# Nanobody mutations against a 3-hydroxyacyl-CoA dehydrogenase domain

The target is a 3-hydroxyacyl-CoA dehydrogenase NAD-binding domain-containing protein from Hyphomicrobiales.

Target sequence: MFKTIGIIGAGQMGCGIAQVSASAGYKVHIYDLTQDRIERGLATINGNLARHVTSGKMTDEERSSTLSLISGSADINDLASSDLVIEAATEDESVKRKIYATVCPVLKPEAIIAT

Starting nanobody, numbered sequentially along the chain: QVQLQESGGGLVQPGGSLRLSCSASGSTFGINLMGWYRQALGKQRELVANIFTSGIANYIDSVKGRFTISRDNAKNMVYLQMNSLKPEDTAVYFCNAFYMPRRPSDPGADYWGQGTQVTVSS

Predicted structure:
């Protein structure tokens, strides 16, 4: 059913969701406001997967495949292909509403948004 | 089409130092993660360290404090400074470059060098 998961927020929560989703075989796209935030998030995921390889929880080939499923950008339009969008940026209800208002116009009609 | 060329390997005594270099050439736009792997005789290739364009680096525990990865983005170079070398560091060291996709429709890509031998022996 879902093939592509969009994640709003490259913080600890968003990166964790991205990592688990990509390990399960989903394409994952992380959106945040700046490329710096995106790269820090991707570096966190890279470090976590490397520790899994060292501990024997995954092979290096599996790590590479998982990373290949994860994309990230500061361009909100790159969320357009998402089947499911997960908001992981804030606990603040008013900020959540602003995020939804900004994101919903770029999504395809059948996309589902969760928090 | 990315080509990676390693250099700086050699024979060194325990406690010595080596600096590995890797140059990337070809279609290098979009490479965001570069690093070093090693493969000892009879063992699987393992990550040693990698580094993002931003300079954020990751190391395996056995080399932390002894090895330093760095990169020169303008020259598409990545370096591994290896200090306090031990016999267990003996391996072929491979440069790796990874293109993580920017958009969901882009494929990732993974590129490898031919390797450079590092031997730590008295």
């Amino acid at each position: 059913m879902f093939k592509t998961i969009g994640i709003i927020g490259a913080g600890q929560m968003g990166c964790g969701i991205a990592q688990v989703s990509a390990s399960a075989g989903y394409k994952v796209h992380i959106y945040d406001l700046t490329q710096d935030r995106i790269e820090r998030g991707l570096a966190t995921i890279n470090g976590n997967l490397a520790r899994h390889v060292t501990s024997g929880k995954m092979t290096d080939e599996e790590r590479s495949s998982t990373l290949s499923l994860i994309s990230g950008s500061a361009d909100i339009n790159d969320l357009a292909s998402s089947d499911l969008v997960i908001e992981a940026a804030t606990e603040d209800e008013s900020v959540k509403r602003k995020i939804y208002a900004t994101v919903c116009p770029v999504l395809k009609p059948e996309a589902i948004i969760a928090t | 089409q990315v080509q990676l060329q390693e250099s700086g390997g050699g024979l060194v005594q325990p406690g010595g130092s080596l600096r590995l270099s890797c140059s990337a050439s070809g279609s290098t736009f979009g490479i965001n993660l570069m690093g070093w792997y090693r493969q000892a005789l009879g063992k699987q290739r393992e990550l040693v360290a990698n580094i993002f364009t931003s300079g954020i680096a990751n190391y395996i525990d056995s080399v932390k404090g002894r090895f330093t990865i760095s990169r020169d983005n303008a020259k598409n170079m990545v370096y591994l400074q290896m200090n306090s070398l031990k016999p267990e560091d003996t391996a072929v060291y491979f440069c790796n470059a990874f293109y993580m996709p920017r958009r969901p429709s882009d494929p990732g890509a993974d590129y490898w060098g031919q390797g450079t031998q590092v031997t730590v022996s008295s």

Every structure here, and every gain, loss or lack of change in affinity, is computed rather than measured.

## CDR3 and the target's strands and helices

Trial 1 makes R102D in CDR3, which is expected to reduce affinity sharply. The binder's Arg102 only grazes the target's His29, Ser71, Gly72, Ser73 and Asp78, yet the mutant cannot be placed reliably. Repulsion between the new carboxylate and Asp78 is a plausible cause.

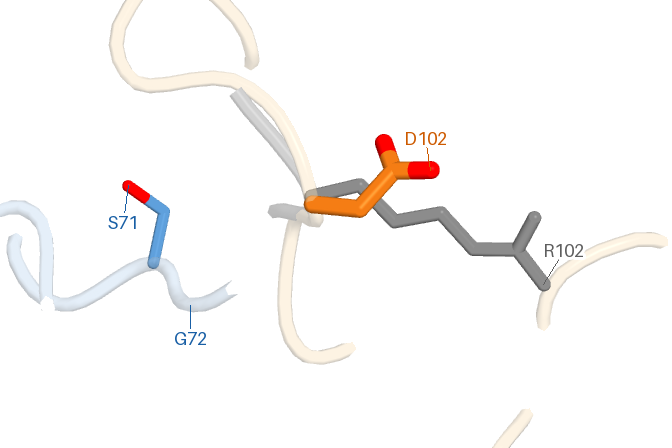
R102D near target Ser71 and Gly72, with the old side chain gray, the new one orange and target residues blue. The close-ups each come from a single predicted structure, whose polar contacts are dashed; the text goes by what most predictions agree on, which may be fewer bonds.

In trial 2, P101S is expected to leave affinity about the same. The binder's Pro101 rests against the target's Ser68, Ile70 and Ser71, whereas serine makes a backbone hydrogen bond with Gly72. Other CDR3 contacts come and go, and the exchanges seem to cancel. The starting design remains the current lead.

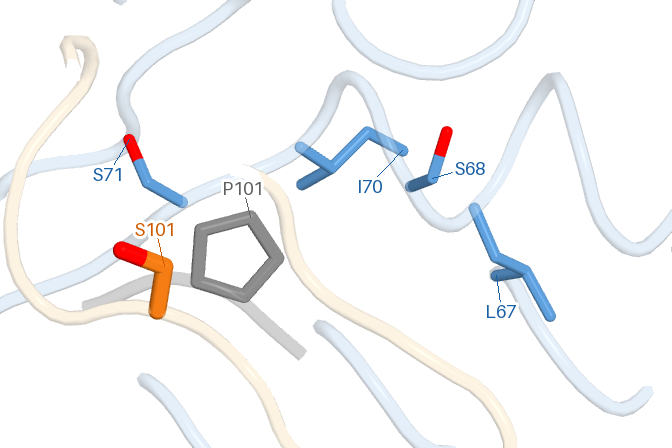
P101S with target Leu67, Ser68, Ile70 and Ser71.

Trial 3 combines N58L, F98L, R103V and D110E, and is expected to enhance affinity. In CDR2, Leu58 leans on the target's Ala43, where asparagine only skimmed the helix. In CDR3, Leu98 gives up most of phenylalanine's contact with target Leu67 and Ser68, while Val103 meets target Asp78 as arginine did. Glu110 keeps the hydrogen bond to target Ser64 and, being longer than aspartate, reaches Arg63 for a salt bridge. No single mutation can take the credit, and all four enter the current lead.

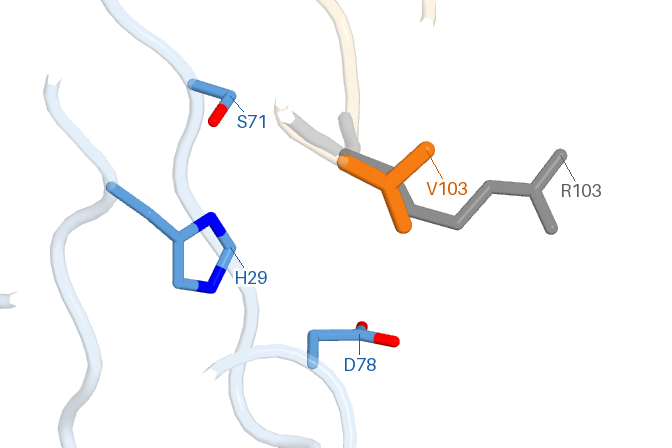
R103V with target His29, Ser71 and Asp78.

Little change in affinity is expected from P107D in trial 4. The binder's Pro107 has no lasting contact, while aspartate forms a salt bridge with the target's Lys27. However, binder Val103 leaves target Asp78, and an exposed ion pair may gain little over contact with water. The mutation is not kept.

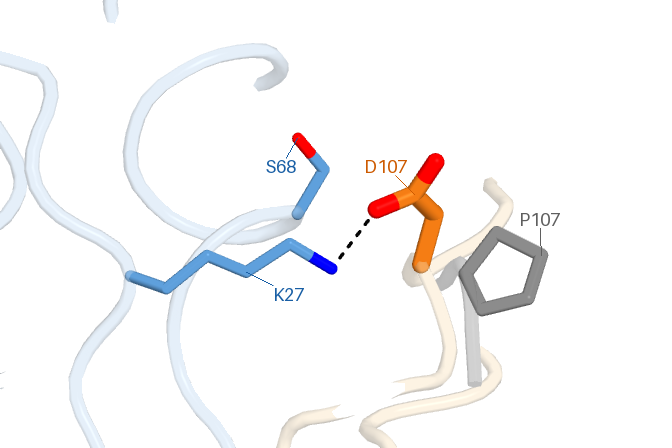
P107D with target Lys27 and Ser68.

## CDR2's helix contact and the span of CDR3

Trial 5, F52Y in CDR2, is expected to be neutral for affinity. Both rings lie against the target's Glu39, Leu42 and Ala43, and tyrosine adds a hydrogen bond to the Ala43 backbone. That bond may only repay the cost of taking the hydroxyl out of water. Phe52 stays.

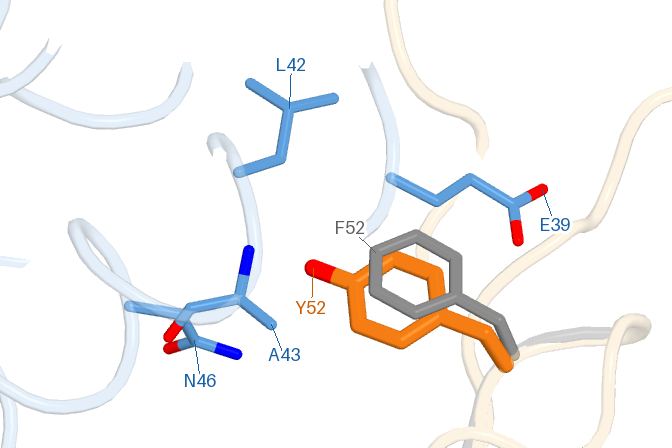
F52Y with target Glu39, Leu42, Ala43 and Asn46.

With P104L, trial 6 is expected to reduce affinity. The binder's Pro104 sits on the target's Thr4 and His29. Leucine also reaches Val28, but neighboring Val103 loses target Asp78. Proline's rigidity may matter more to this loop than the extra contact, and it is retained.

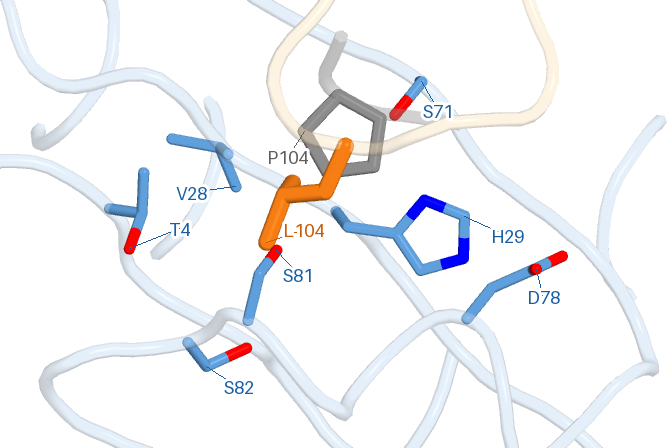
P104L with target Thr4, Val28, His29, Ser71, Asp78, Ser81 and Ser82.

Trial 7 brings together L33I, L98D, R102G and G108Y, and a large reduction in affinity is expected. No dependable complex emerges. In the current lead, binder Leu33, Leu98 and Gly108 lightly touch target Asn46, Leu67 and Ser68, respectively. Binder Arg102 forms salt bridges with target Asp75 and Asp78. Losing those bridges or placing a charge beside Leu67 could each hurt, but the effects cannot be separated.

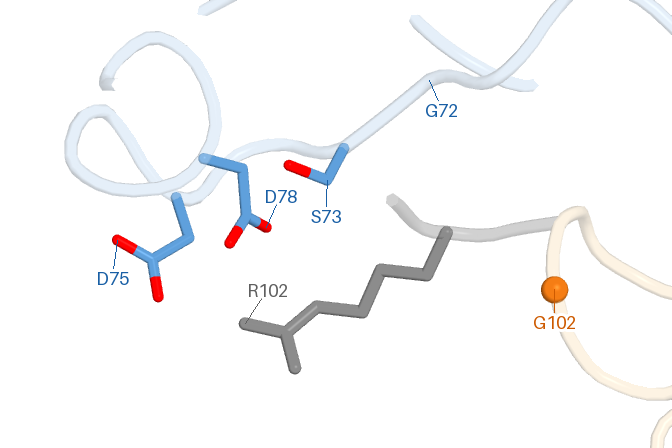
R102G, overlaid on the earlier design's pose, with target Gly72, Ser73, Asp75 and Asp78.

Trial 8 restores phenylalanine with L98F, which is expected to enhance affinity. Leucine hardly reaches the target's Leu67, while the broad ring covers both Leu67 and Ser68. The binder's Asn50 also regains a hydrogen bond to target Asn46. This becomes the current lead, and it suggests that trial 3 improved despite F98L.

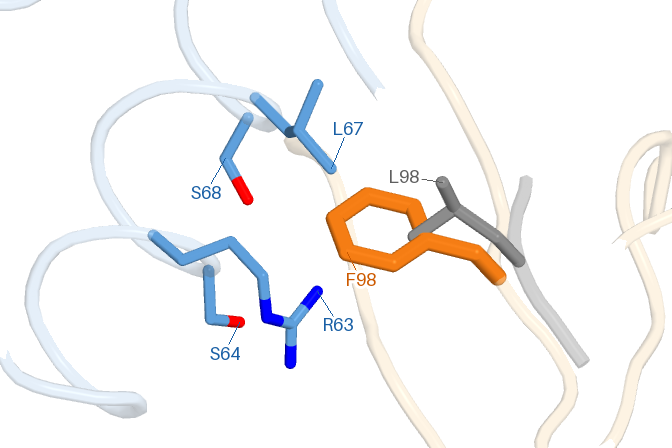
L98F with target Arg63, Ser64, Leu67 and Ser68.

## The helix face around Ala43 and the CDR3 polar contacts

F52R, in trial 9, is expected to reduce affinity greatly. The binder's Phe52 lies on the target's Glu39, Leu42 and Ala43, and with arginine the model finds no trustworthy placement. Although Glu39 offers an opposite charge, a long, charged side chain probably fits poorly against the two nonpolar residues.

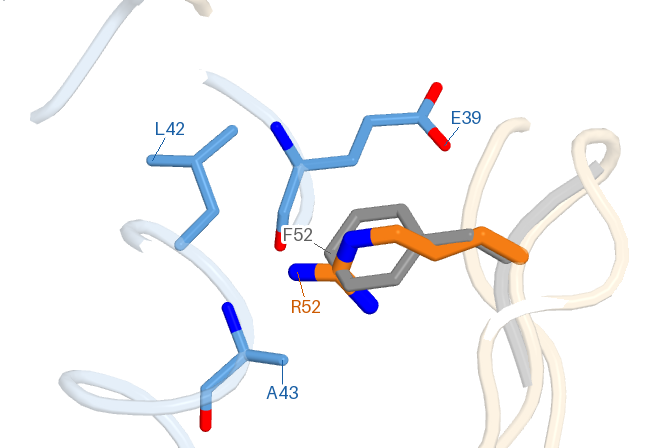
F52R, overlaid on the earlier design's pose, with target Glu39, Leu42 and Ala43.

Trial 10 tries F52S, and the mutation is expected to enhance affinity. Serine gives up the ring's contacts and just brushes the target's Glu39. CDR1 takes over, with binder Asn32 against Glu39 and binder Leu33 against Leu42 and Ala43. A small side chain apparently makes room for a neighboring loop to cover the helix. Ser52 joins the current lead.

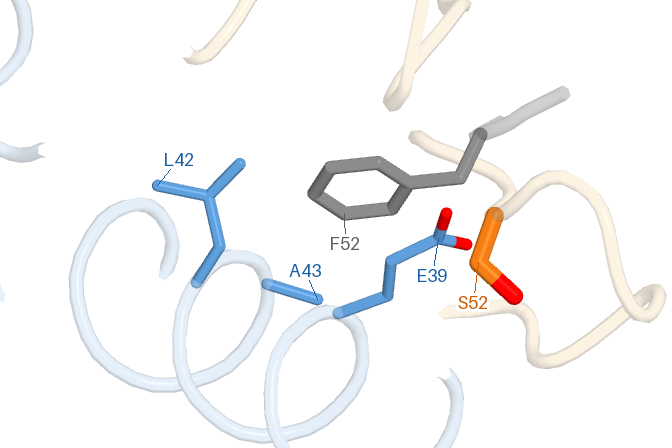
F52S with target Glu39, Leu42 and Ala43.

Together, I56L, P101D, R102T and E110I in trial 11 are expected to reduce affinity steeply. The binding geometry becomes uncertain. In the current lead, binder Ile56 contacts target Arg40, Pro101 meets target Ser71 and Gly72, and Arg102 hovers near target Asp75 and Asp78. Isoleucine at 110 cannot make glutamate's polar bonds to target Arg63 and Ser64, and Asp101 adds negative charge near the acidic patch. Either could contribute, and none of the four is kept.

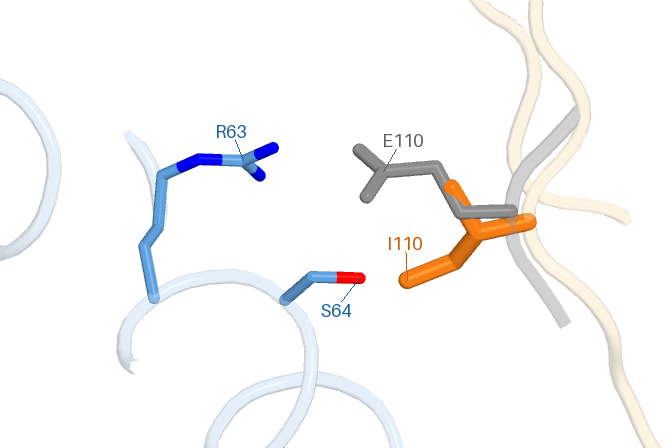
E110I, overlaid on the earlier design's pose, with target Arg63 and Ser64.

Trial 12 reverts a CDR2 position with L58N, and is expected to reduce affinity. The binder's Leu58 now rests on the target's Gly47, while asparagine only skims Ala43. Binder Thr53 also loses a backbone hydrogen bond to target Glu39, and Phe98 slips off target Ser68. The polar amide may suit this small nonpolar surface poorly, so Leu58 stays.

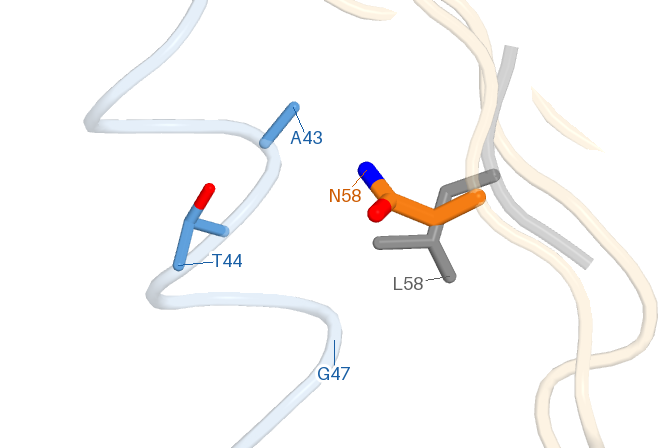
L58N with target Ala43, Thr44 and Gly47.

## CDR3 from Leu67 to Asp78, and the edge of CDR2

Trial 13 repeats R102D on the current lead, where it is expected to reduce affinity drastically. The binder's Arg102 has only light contacts, including target Asp75 and Asp78, but aspartate again leaves the complex without a reliable arrangement. The same result in two backgrounds supports the idea that this patch rejects negative charge.

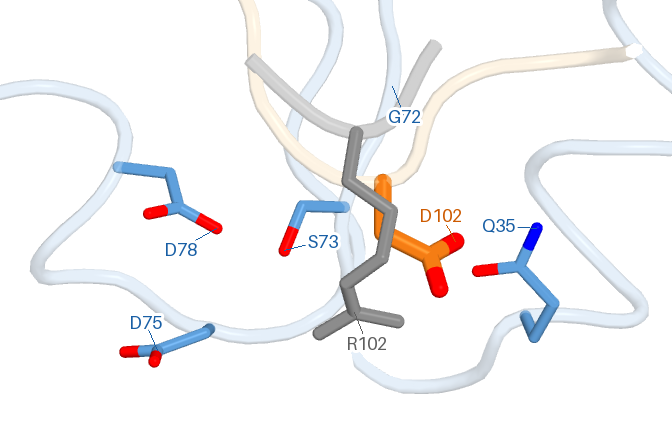
R102D, overlaid on the earlier design's pose, with target Gln35, Gly72, Ser73, Asp75 and Asp78.

Reduced affinity is expected for F98I in trial 14. The binder's Phe98 spans the target's Leu42, Leu67 and Ser68, while isoleucine makes only glancing contact with Leu42, Asn46 and Leu67. As with leucine, hydrophobicity seems insufficient without the ring's reach, and Phe98 remains.

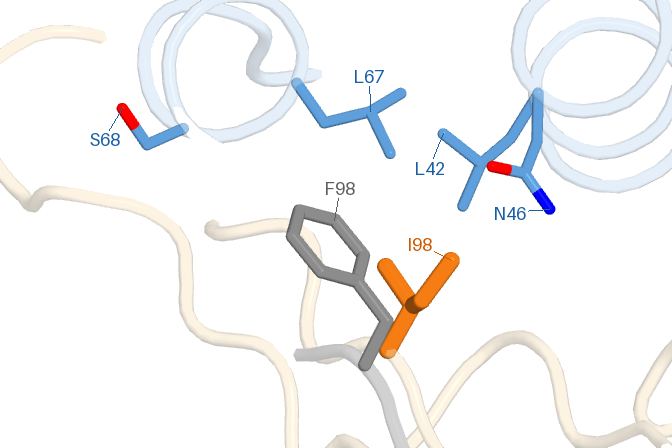
F98I with target Leu42, Asn46, Leu67 and Ser68.

In trial 15, P101N is expected to hold affinity roughly steady. Asparagine loses proline's contact with target Ser71 but preserves the backbone hydrogen bond to Gly72. Elsewhere, binder Ile31 gains contact with the helix around target Glu39 as Asn32 and Thr53 let go of it. Like P101S, this suggests that the backbone matters more here than the side chain. Proline is retained.

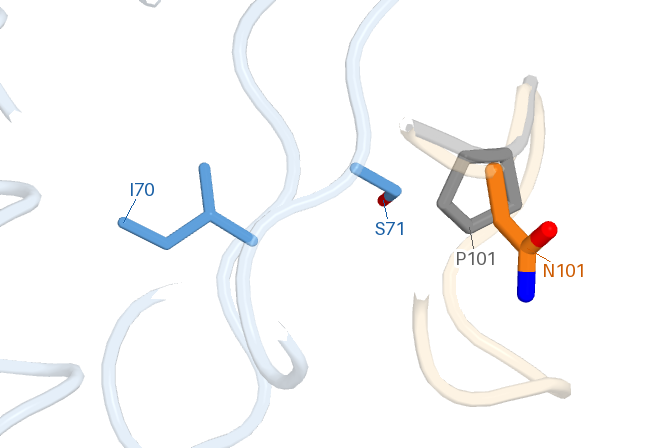
P101N with target Ile70 and Ser71.

Trial 16 applies F98L, R102K, P104Y and E110N, which are expected to reduce affinity severely. No convincing bound arrangement is found. The set removes the ring on target Leu67, the proline on target Thr4 and His29, and the charge that pairs with target Arg63. Lysine preserves the positive charge at binder position 102, but among so many changes its adequacy is unknown.

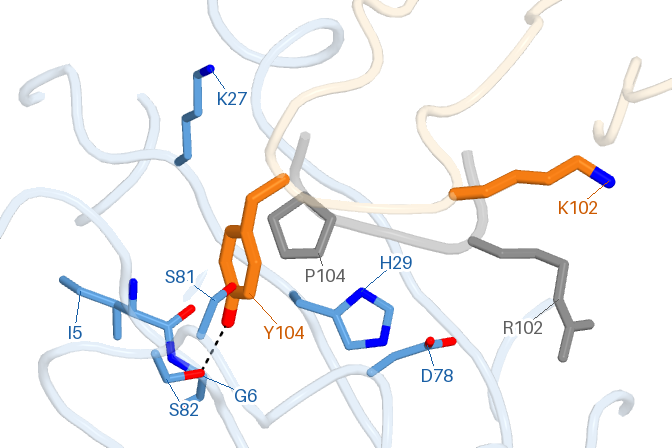
P104Y and R102K with target Ile5, Gly6, Lys27, His29, Asp78, Ser81 and Ser82.

V103I, in trial 17, is expected to make no appreciable difference to affinity. Both branched side chains sit against the target's Asp78, and the extra carbon finds no new partner. Val103 stays.

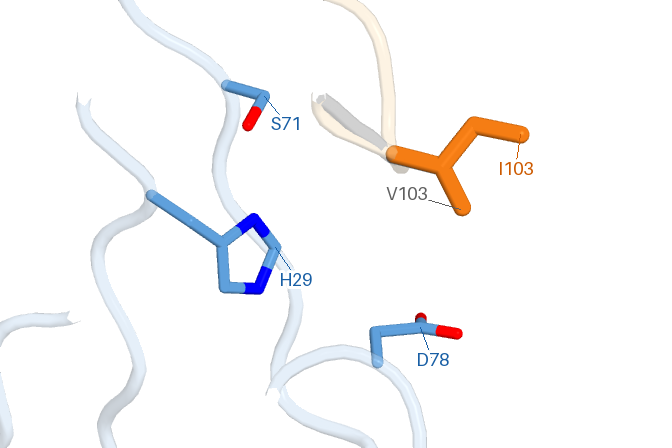
V103I with target His29, Ser71 and Asp78.

For L58T in trial 18, affinity is expected to stay about level. Threonine loses leucine's contact with target Gly47 and only brushes Ala43, much as asparagine does. These contacts do not explain why threonine is better tolerated, though its methyl group may help. The current lead is unchanged.

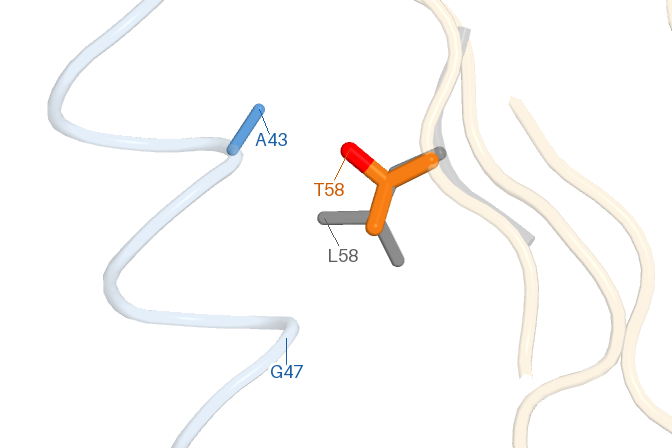
L58T with target Ala43 and Gly47.

## The whole interface

The best design is the one from trial 10, carrying F52S, N58L, R103V and D110E. Its interface is modelled with confidence, and it is expected to have much higher affinity than the starting nanobody.

Final sequence: QVQLQESGGGLVQPGGSLRLSCSASGSTFGINLMGWYRQALGKQRELVANISTSGIALYIDSVKGRFTISRDNAKNMVYLQMNSLKPEDTAVYFCNAFYMPRVPSDPGAEYWGQGTQVTVSS

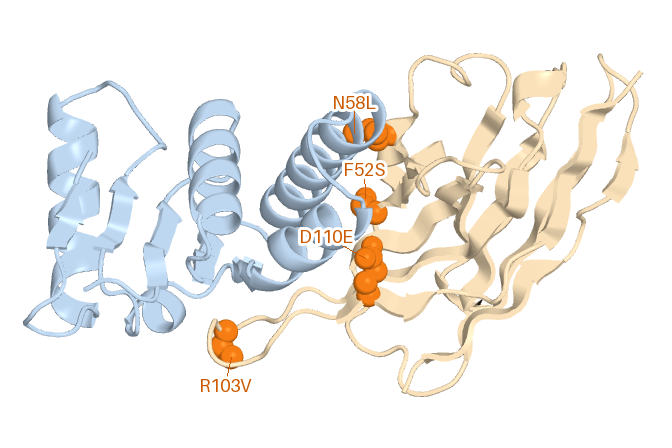
The final complex, with the target pale blue, the binder pale orange and the side chains that differ from the start as orange spheres.

On the target's Glu39 to Gly47 helix, the predictions favor a small residue such as serine at binder position 52. Binder Leu33 then covers Leu42 and Ala43, and binder Thr53 hydrogen bonds to Glu39. Leucine or threonine at 58 fares better than asparagine.

Across target Leu42, Leu67 and Ser68, they favor phenylalanine at binder position 98, with binder Met100 filling in alongside. Glutamate at 110 suits target Arg63 and Ser64, although its contribution is never isolated.

Along the strands, the predictions favor arginine at binder position 102 near target Asp75 and Asp78, and proline at 104 on target Thr4 and His29. Position 101 accepts proline, serine or asparagine, each able to bond through the backbone to target Gly72, and 103 accepts valine or isoleucine.

The substitutions to avoid in the binder are aspartate at 102, arginine at 52, leucine or isoleucine at 98, and leucine at 104. An added hydrogen bond or salt bridge, as in F52Y and P107D, does not by itself promise higher predicted affinity.